Exploring a minibinder for archaeal ribosomal protein uL15/eL18

The target is an archaeal large ribosomal subunit protein uL15/eL18 domain-containing protein.

Target sequence: MVKFMKITPERKDIRDAISMLSEMSKGENAKPVAKKLYSLIAVPKRRRVSVNLYKIDKYTKEGDNVIVPGKVLSIGSLSHKVNIAALEFSGSALERISKAGSSTSTIKEMVSKKNVRIII

Starting binder: QNHYSKNMTKAEIKREMNRVFEQIVYLDDILERMLESDYDEDEFDRALRELRRAIRDYEELERLLAAA

A model of the two together, with the target as the first chain:
């Protein structure tokens, strides 16, 4: 059975991230980072950002926590260690991030940390 | 679409990679500025298609360089 008979939503982990960010964007303790991430992620898939390693390298320092509200691609390299969260990583990006001694995580894990920054 | 020749030398491949990389950086800057503004969706979609094409070109050149 092809999925055409039902509207095929986003991957569950992406849907969960959107719901979480929506909740974190509301109320008295709303987080500005979550509100910004929601506005960048809750868009049609074709309009989500893709960020190459050269840009992450340019805007980060050793030990930074960064969130890409989209997919991380492999063009360029990392000259220092960073902790990167994104919706998706290309295989070659994961390989280069690992070789640089950097780490990856989910947006859910990263968004609660202090001093996170968004790269687009 | 430009098709890169298997007969390109390593120097030619690297030169073209540098050119395409500069194009990627330029397009990244344009798209980021659009996202910080009240951007026109059609203009954004066109620039994004150009960026994705440039990324594919760069990846093809990387493959050619590895094989050269």
């Amino acid at each position: 059975m092809v999925k055409f008979m039902k509207i095929t939503p986003e991957r569950k982990d992406i849907r969960d991230a959107i719901s979480m960010l929506s909740e974190m964007s509301k109320g008295e303790n709303a987080k500005p980072v979550a509100k910004k991430l929601y506005s960048l992620i809750a868009v049609p898939k074709r309009r989500r950002v893709s960020v190459n390693l050269y840009k992450i390298d340019k805007y980060t320092k050793e030990g930074d926590n960064v969130i890409v509200p989209g997919k991380v691609l492999s063009i360029g390299s990392l000259s220092h260690k960073v902790n990167i969260a994104a919706l998706e990583f290309s295989g070659s990006a994961l390989e280069r991030i690992s070789k640089a001694g950097s780490s990856t995580s989910t947006i859910k894990e990263m968004v609660s940390k202090k001093n996170v920054r968004i790269i687009i | 679409q430009n098709h890169y020749s298997k007969n390109m030398t390593k120097a030619e491949i690297k030169r073209e990679m540098n050119r395409v990389f500069e194009q990627i950086v330029y397009l990244d800057d344009i798209l980021e500025r659009m996202l910080e503004s009240d951007y026109d969706e059609d203009e954004f979609d066109r620039a994004l298609r150009e960026l994705r094409r440039a990324i594919r070109d760069y990846e093809e050149l990387e493959r050619l360089l590895a094989a050269a």

All structures and binding outcomes here are predictions from a modelled interface, not measurements.

What happens when the starting binder, the first baseline, receives R52->Y and Y58->M? In its second helix, R52 hydrogen-bonds to the backbone of target R46, and Y58 rests against target I75. Computed binding goes down sharply. Y52 now lies on target L73 and M58 still meets target I75, but the backbone bond disappears, as does binder D45's salt bridge to target R47. These losses probably outweigh the contacts gained elsewhere.

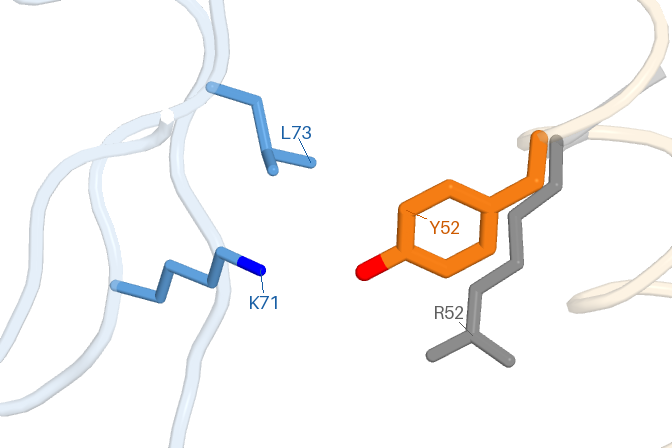
R52->Y near target K71 and L73, with the old binder overlaid on the new pose, the old side chain gray, the new one orange and target residues blue. Dashes in these pictures mark polar contacts in a single prediction; a bond that most other predictions lack is treated as absent in the text.

How do F21->G and L35->F fare in the first helix? Binder F21 covers target Y54 and I75, while L35 touches target I120. This mutant is a much poorer predicted binder, with no reliable placement on the target. Glycine removes an aromatic contact and can loosen a helix, and phenylalanine may crowd position 35, so either could be responsible.

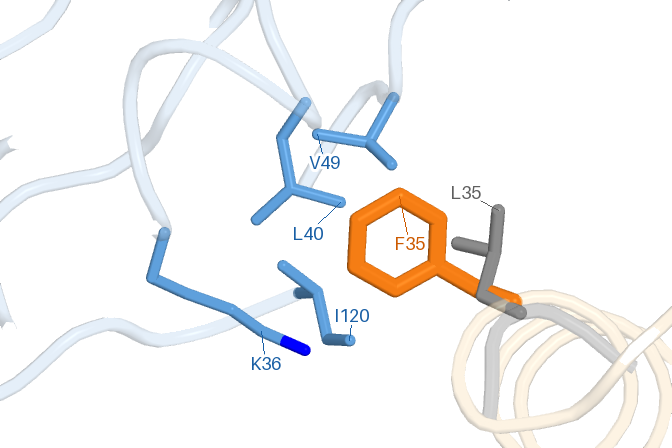
L35->F, overlaid on the earlier pose, with target K36, L40, V49 and I120.

What about V25->L, D28->I and L35->V, all in the first helix? Binder V25 leans on target Y54, D28 hydrogen-bonds to that tyrosine, and L35 meets target I120. The trio is predicted to weaken binding greatly, and no dependable complex emerges. Isoleucine cannot make aspartate's hydrogen bond, which is one plausible cause.

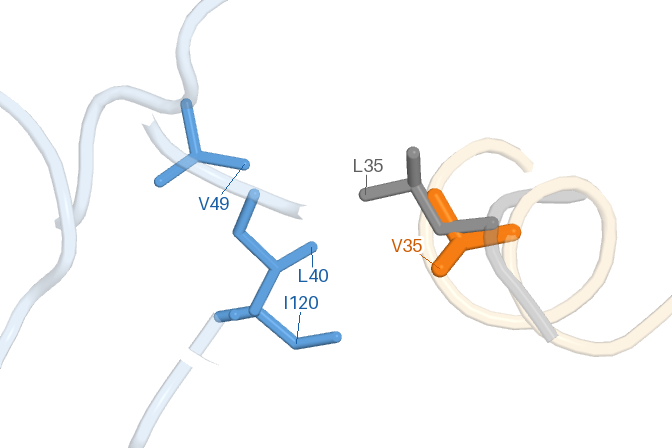
L35->V, overlaid on the earlier pose, beside target L40, V49 and I120.

What follows from one replacement in each helix, I24->N and E41->N? Binder I24 grazes target N52, Y54 and I75, and E41 lies against target R47 in a salt bridge. The mutant is predicted to bind far worse, and its position becomes uncertain. Losing a hydrophobic side chain and a negative charge may weaken two parts of the interface at once.

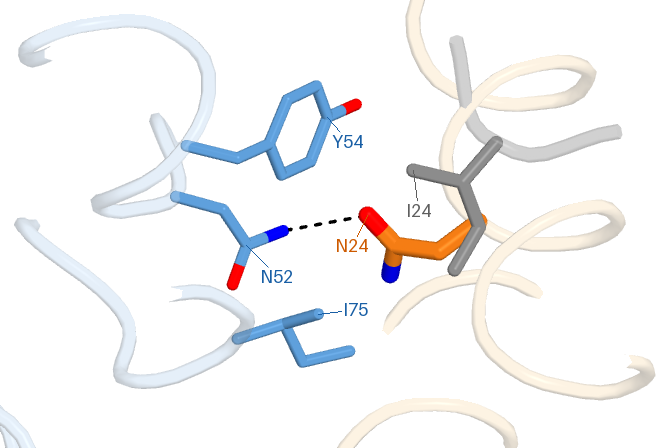
I24->N with target N52, Y54 and I75.

And if I24->L is paired with S37->N? Binder I24 only skims target N52, Y54 and I75, while S37, in a loop, has no lasting partner. Computed binding goes up, and this mutant becomes the baseline. L24 settles against target Y54, whereas N37 still makes no steady contact. Leucine branches farther from the backbone and may reach the ring more easily, though neither replacement is tested alone.

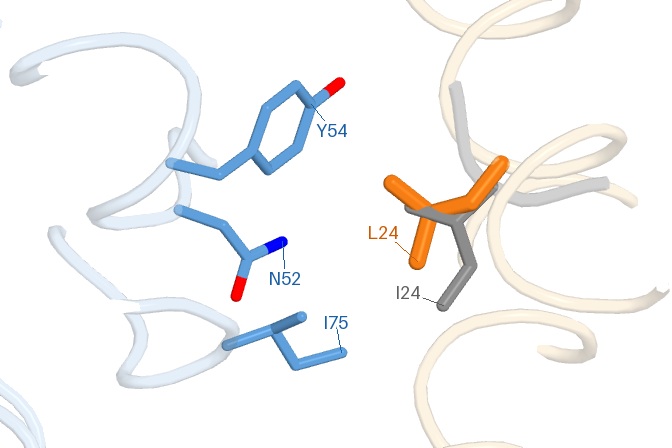
I24->L with target N52, Y54 and I75.

How does this baseline respond to L48->R and Y58->L? In the second helix, L48 lies along target R47 and Y58 against target I75. The result is a far poorer predicted binder. The new arginine hydrogen-bonds to the target backbone at R46 and R48, and L58 still touches target I75. However, binder D45 loses its salt bridge and binder R52 its backbone bond. An extra positive charge beside an arginine-rich stretch may disturb the existing pairings.

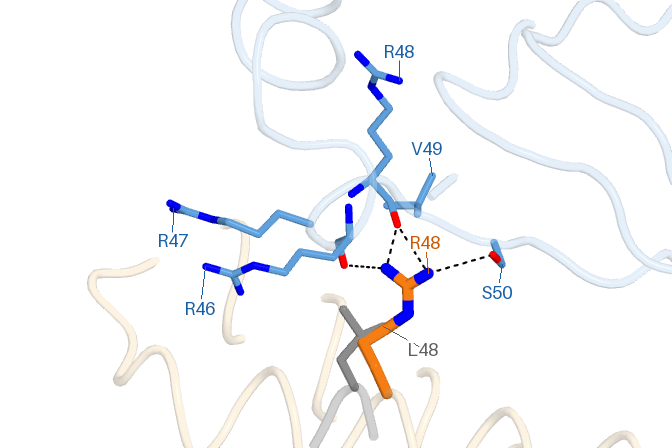
Binder L48->R beside target R46, R47, R48, V49 and S50.

What do D28->N, F44->D and D45->N do together? Binder D28 hydrogen-bonds to target Y54, while on the second helix F44 brushes target R47 and D45 pairs with its charge. Computed binding drops steeply, leaving no trustworthy bound arrangement. Asparagine resembles aspartate in shape, so charge may matter at 28 or 45, although the lost ring at 44 could also contribute.

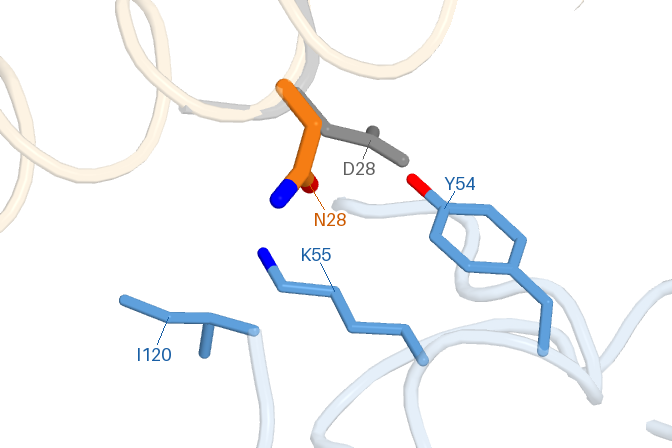
D28->N, overlaid on the earlier pose, near target Y54, K55 and I120.

What if the replacements are D28->L and D45->E? These binder aspartates supply a hydrogen bond to target Y54 and a salt bridge to target R47, respectively. The mutant is predicted to bind much worse and cannot be placed with confidence. Glutamate keeps the charge, so suspicion falls more on leucine, whose side chain cannot hydrogen-bond, but extra length at 45 might also interfere.

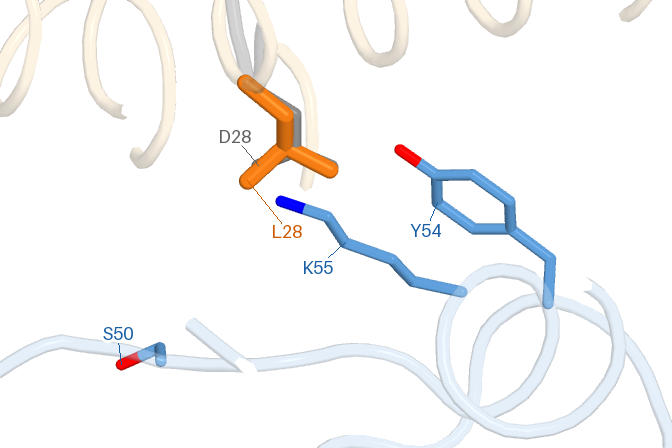
D28->L, overlaid on the earlier pose, near target S50, Y54 and K55.

Where do V25->L, D28->T and Y58->W lead? Binder V25 and D28 both engage target Y54, and Y58 sits on target I75. Computed binding goes far down, with no well-defined complex. Threonine is polar but may be too short to stand in for aspartate, and the two larger side chains may fit poorly.

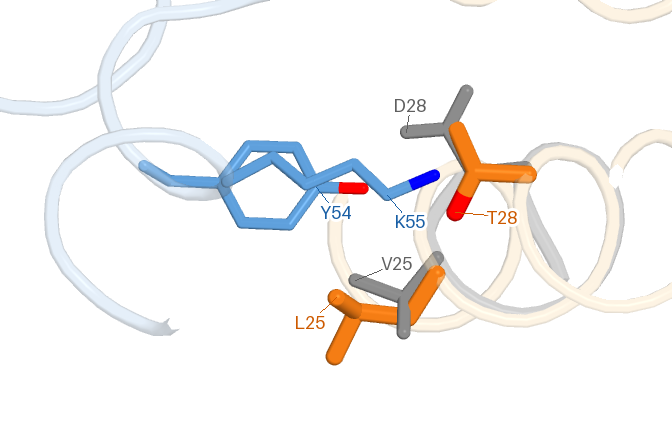
D28->T and V25->L, overlaid on the earlier pose, with target Y54 and K55.

What comes of swapping two second-helix residues through I55->E and E59->I? Binder I55 nestles against target L73 and I75, while E59 just reaches target S74. The swap is predicted to weaken binding severely. E55 hydrogen-bonds to target N52, and binder L24, E55 and I59 all meet target I75. Yet binder L48 lets go of target R47, and binder R52 loses its backbone bond. A charge on this hydrophobic patch is probably costly and may shift the helix.

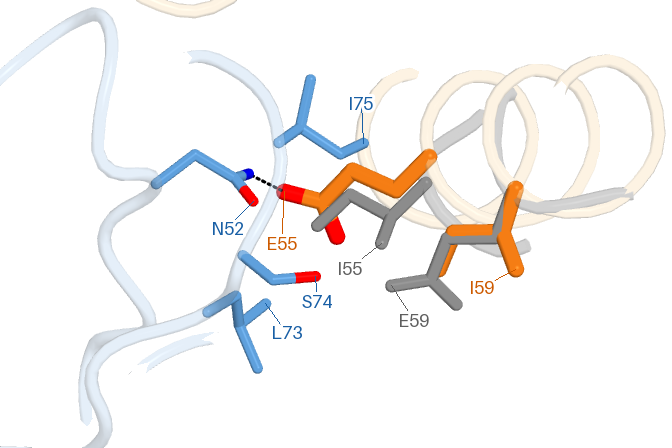
I55->E and E59->I with target N52, L73, S74 and I75.

What is the effect of E36->L, L51->H and I55->V? Binder E36 in the first helix and L51 in the second have no regular target partners, while I55 contacts target L73 and I75. This mutant is a better predicted binder and becomes the baseline. V55 keeps both contacts, L36 lightly touches target K36, and H51 skims target S50 and N52. Binder D28 now also presses against target Y54, as L24 and V25 ease away. A subtle reseating may help, but the contacts single out no replacement.

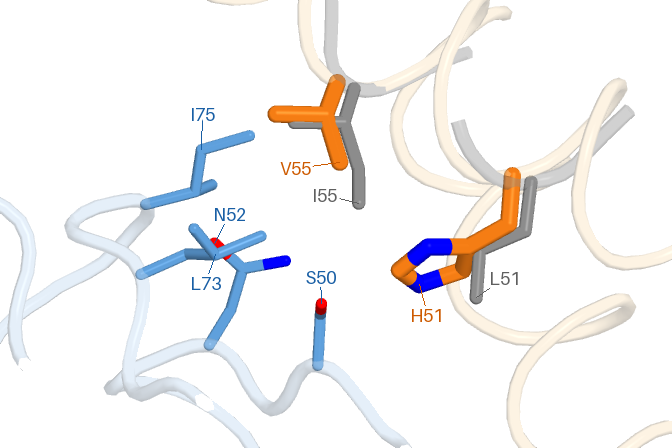
I55->V and L51->H with target S50, N52, L73 and I75.

What happens when L35->E accompanies two reversions, L24->I and H51->L? Binder L35 sits on target L40 and I120, L24 grazes target Y54 and I75, and H51 grazes target S50 and N52. Computed binding falls a long way. E35 lies against target V49 and I120, I24 meets target I75, and L51 stays marginal. Among other shifts, binder R52 trades the backbone of target R46 for target S50. Placing a carboxylate among hydrophobic residues is a likely cost, though the reversions may share the blame.

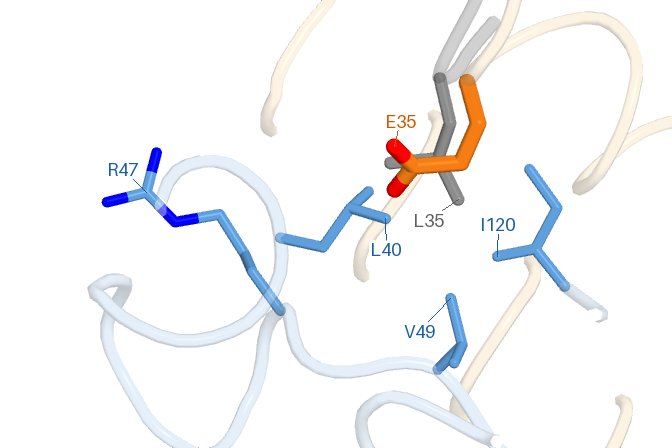
L35->E with target L40, R47, V49 and I120.

How does a mutant with L24->K and E62->D behave? Binder L24 has slight contact with target Y54 and I75, and E62, late in the second helix, forms a salt bridge with target R96. It is predicted to bind far worse, without a convincing docked position. Lysine brings charge to a largely nonpolar spot, which may matter more than shortening the acid.

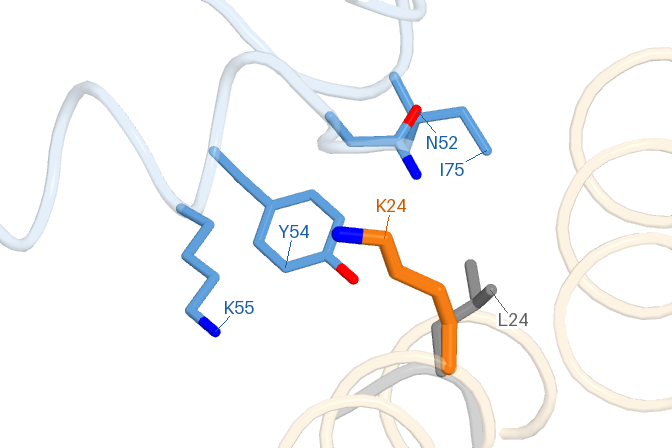
L24->K, overlaid on the earlier pose, near target N52, Y54, K55 and I75.

What about combining D28->I, Y58->D and E62->D? The original binder residues engage target Y54, I75 and R96, respectively. The combination makes a much poorer predicted binder, whose placement is unresolved. Position 28 can no longer hydrogen-bond through its side chain, and a small acid replaces the ring facing target I75, so there are at least two plausible causes.

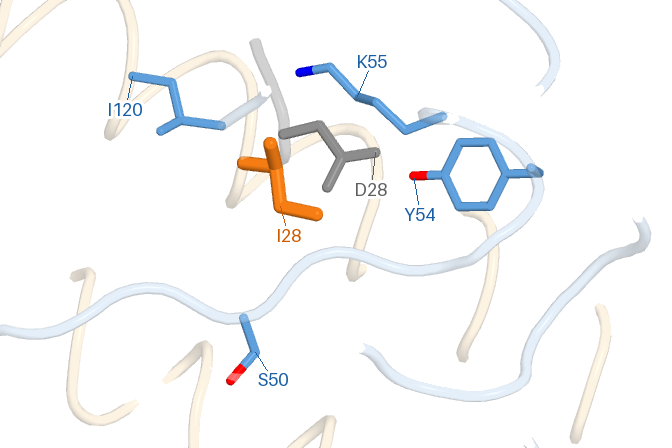
D28->I with target S50, Y54, K55 and I120.

What changes with Y39->R, L48->Y and Y58->W? Binder Y39 is a loop residue without a steady partner, L48 flanks target R47, and Y58 covers target I75. Computed binding goes down heavily. R39 stays unengaged and W58 retains target I75. Y48 lies on target R46 and R47 and bonds to the target backbone at R46 and R48, while binder R52 loses its own bond there. Binder V25 also replaces D28 in packing against target Y54. Like arginine earlier, a large hydrogen-bonding residue at 48 may displace binder R52.

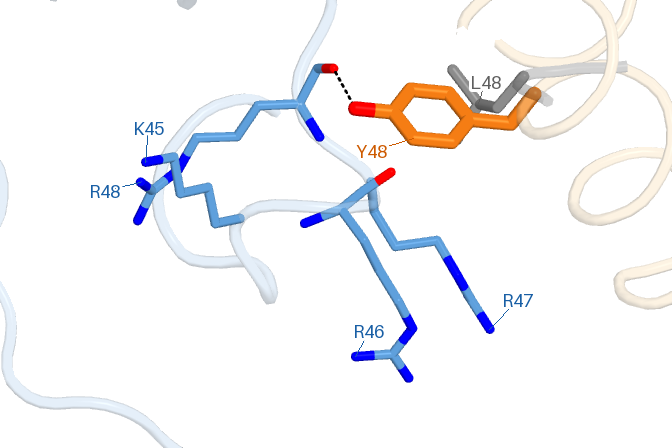
Binder L48->Y beside target K45, R46, R47 and R48.

How do E41->D, F44->Q and L65->Y play out in the second helix? Binder E41 forms a salt bridge with target R47, F44 rests on the same arginine, and L65 has no consistent contact. Computed binding is about the same, so the baseline stays. D41 preserves the bridge, Q44 only brushes the arginine, binder D45 adds packing against it, and Y65 finds no partner. The ring at 44 seems dispensable while both acids remain.

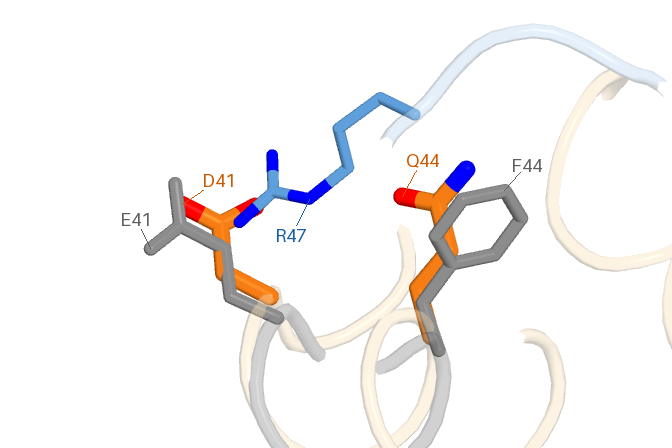
E41->D and F44->Q around target R47.

What results from E32->A, E59->L and E62->A? Binder E32, in the first helix, forms a salt bridge with target K55 and touches target I120. E59 skims target S74 and I75, and E62 pairs with target R96. The mutant is predicted to bind about as well as the baseline and is not carried forward. Both salt bridges vanish, while L59 gains contact with target I75. Either these bridges contribute little, or the new hydrophobic contact offsets their loss.

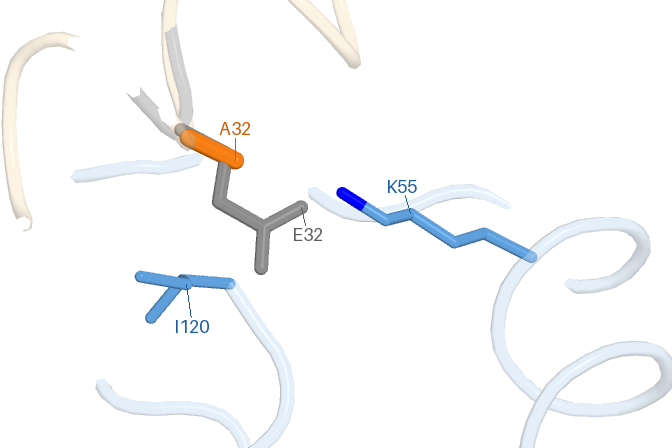
E32->A with target K55 and I120.

Which design comes out best overall? It carries I24->L, E36->L, S37->N, L51->H and I55->V, has a confidently modelled interface, and is predicted to bind far better than the starting binder.

Final binder: QNHYSKNMTKAEIKREMNRVFEQLVYLDDILERMLLNDYDEDEFDRALREHRRAVRDYEELERLLAAA

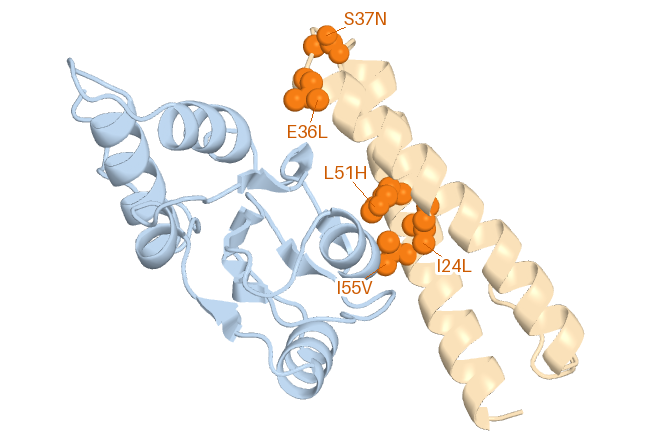
The whole final complex, with the target pale blue, the binder pale orange and the side chains that differ from the start as orange spheres.

What does this target want from a binder? Every mutant combines replacements, so lessons about single positions are inferences. The predictions favor hydrophobic coverage of target Y54, L73 and I75 by binder F21, L24, V55 and Y58, with binder L35 against target L40 and I120. They also favor aspartate at binder position 28, hydrogen-bonded to target Y54, since every mutant that replaces it lacks a reliable pose.

Along the target's basic stretch, the predictions favor acids at binder positions 41 and 45 and leucine at 48, all facing target R47, with binder R52 bonded to the backbone of target R46. That bond is missing from every poorer predicted binder that still has a defined pose. Binder positions 32, 44, 59, 62 and 65 appear more tolerant in some combinations.

The predictions argue against charges at binder positions 24, 35 and 55, large polar side chains at 48, and replacing D28 or Y58. New contacts seem to offer little when they displace the ones that seat the binder.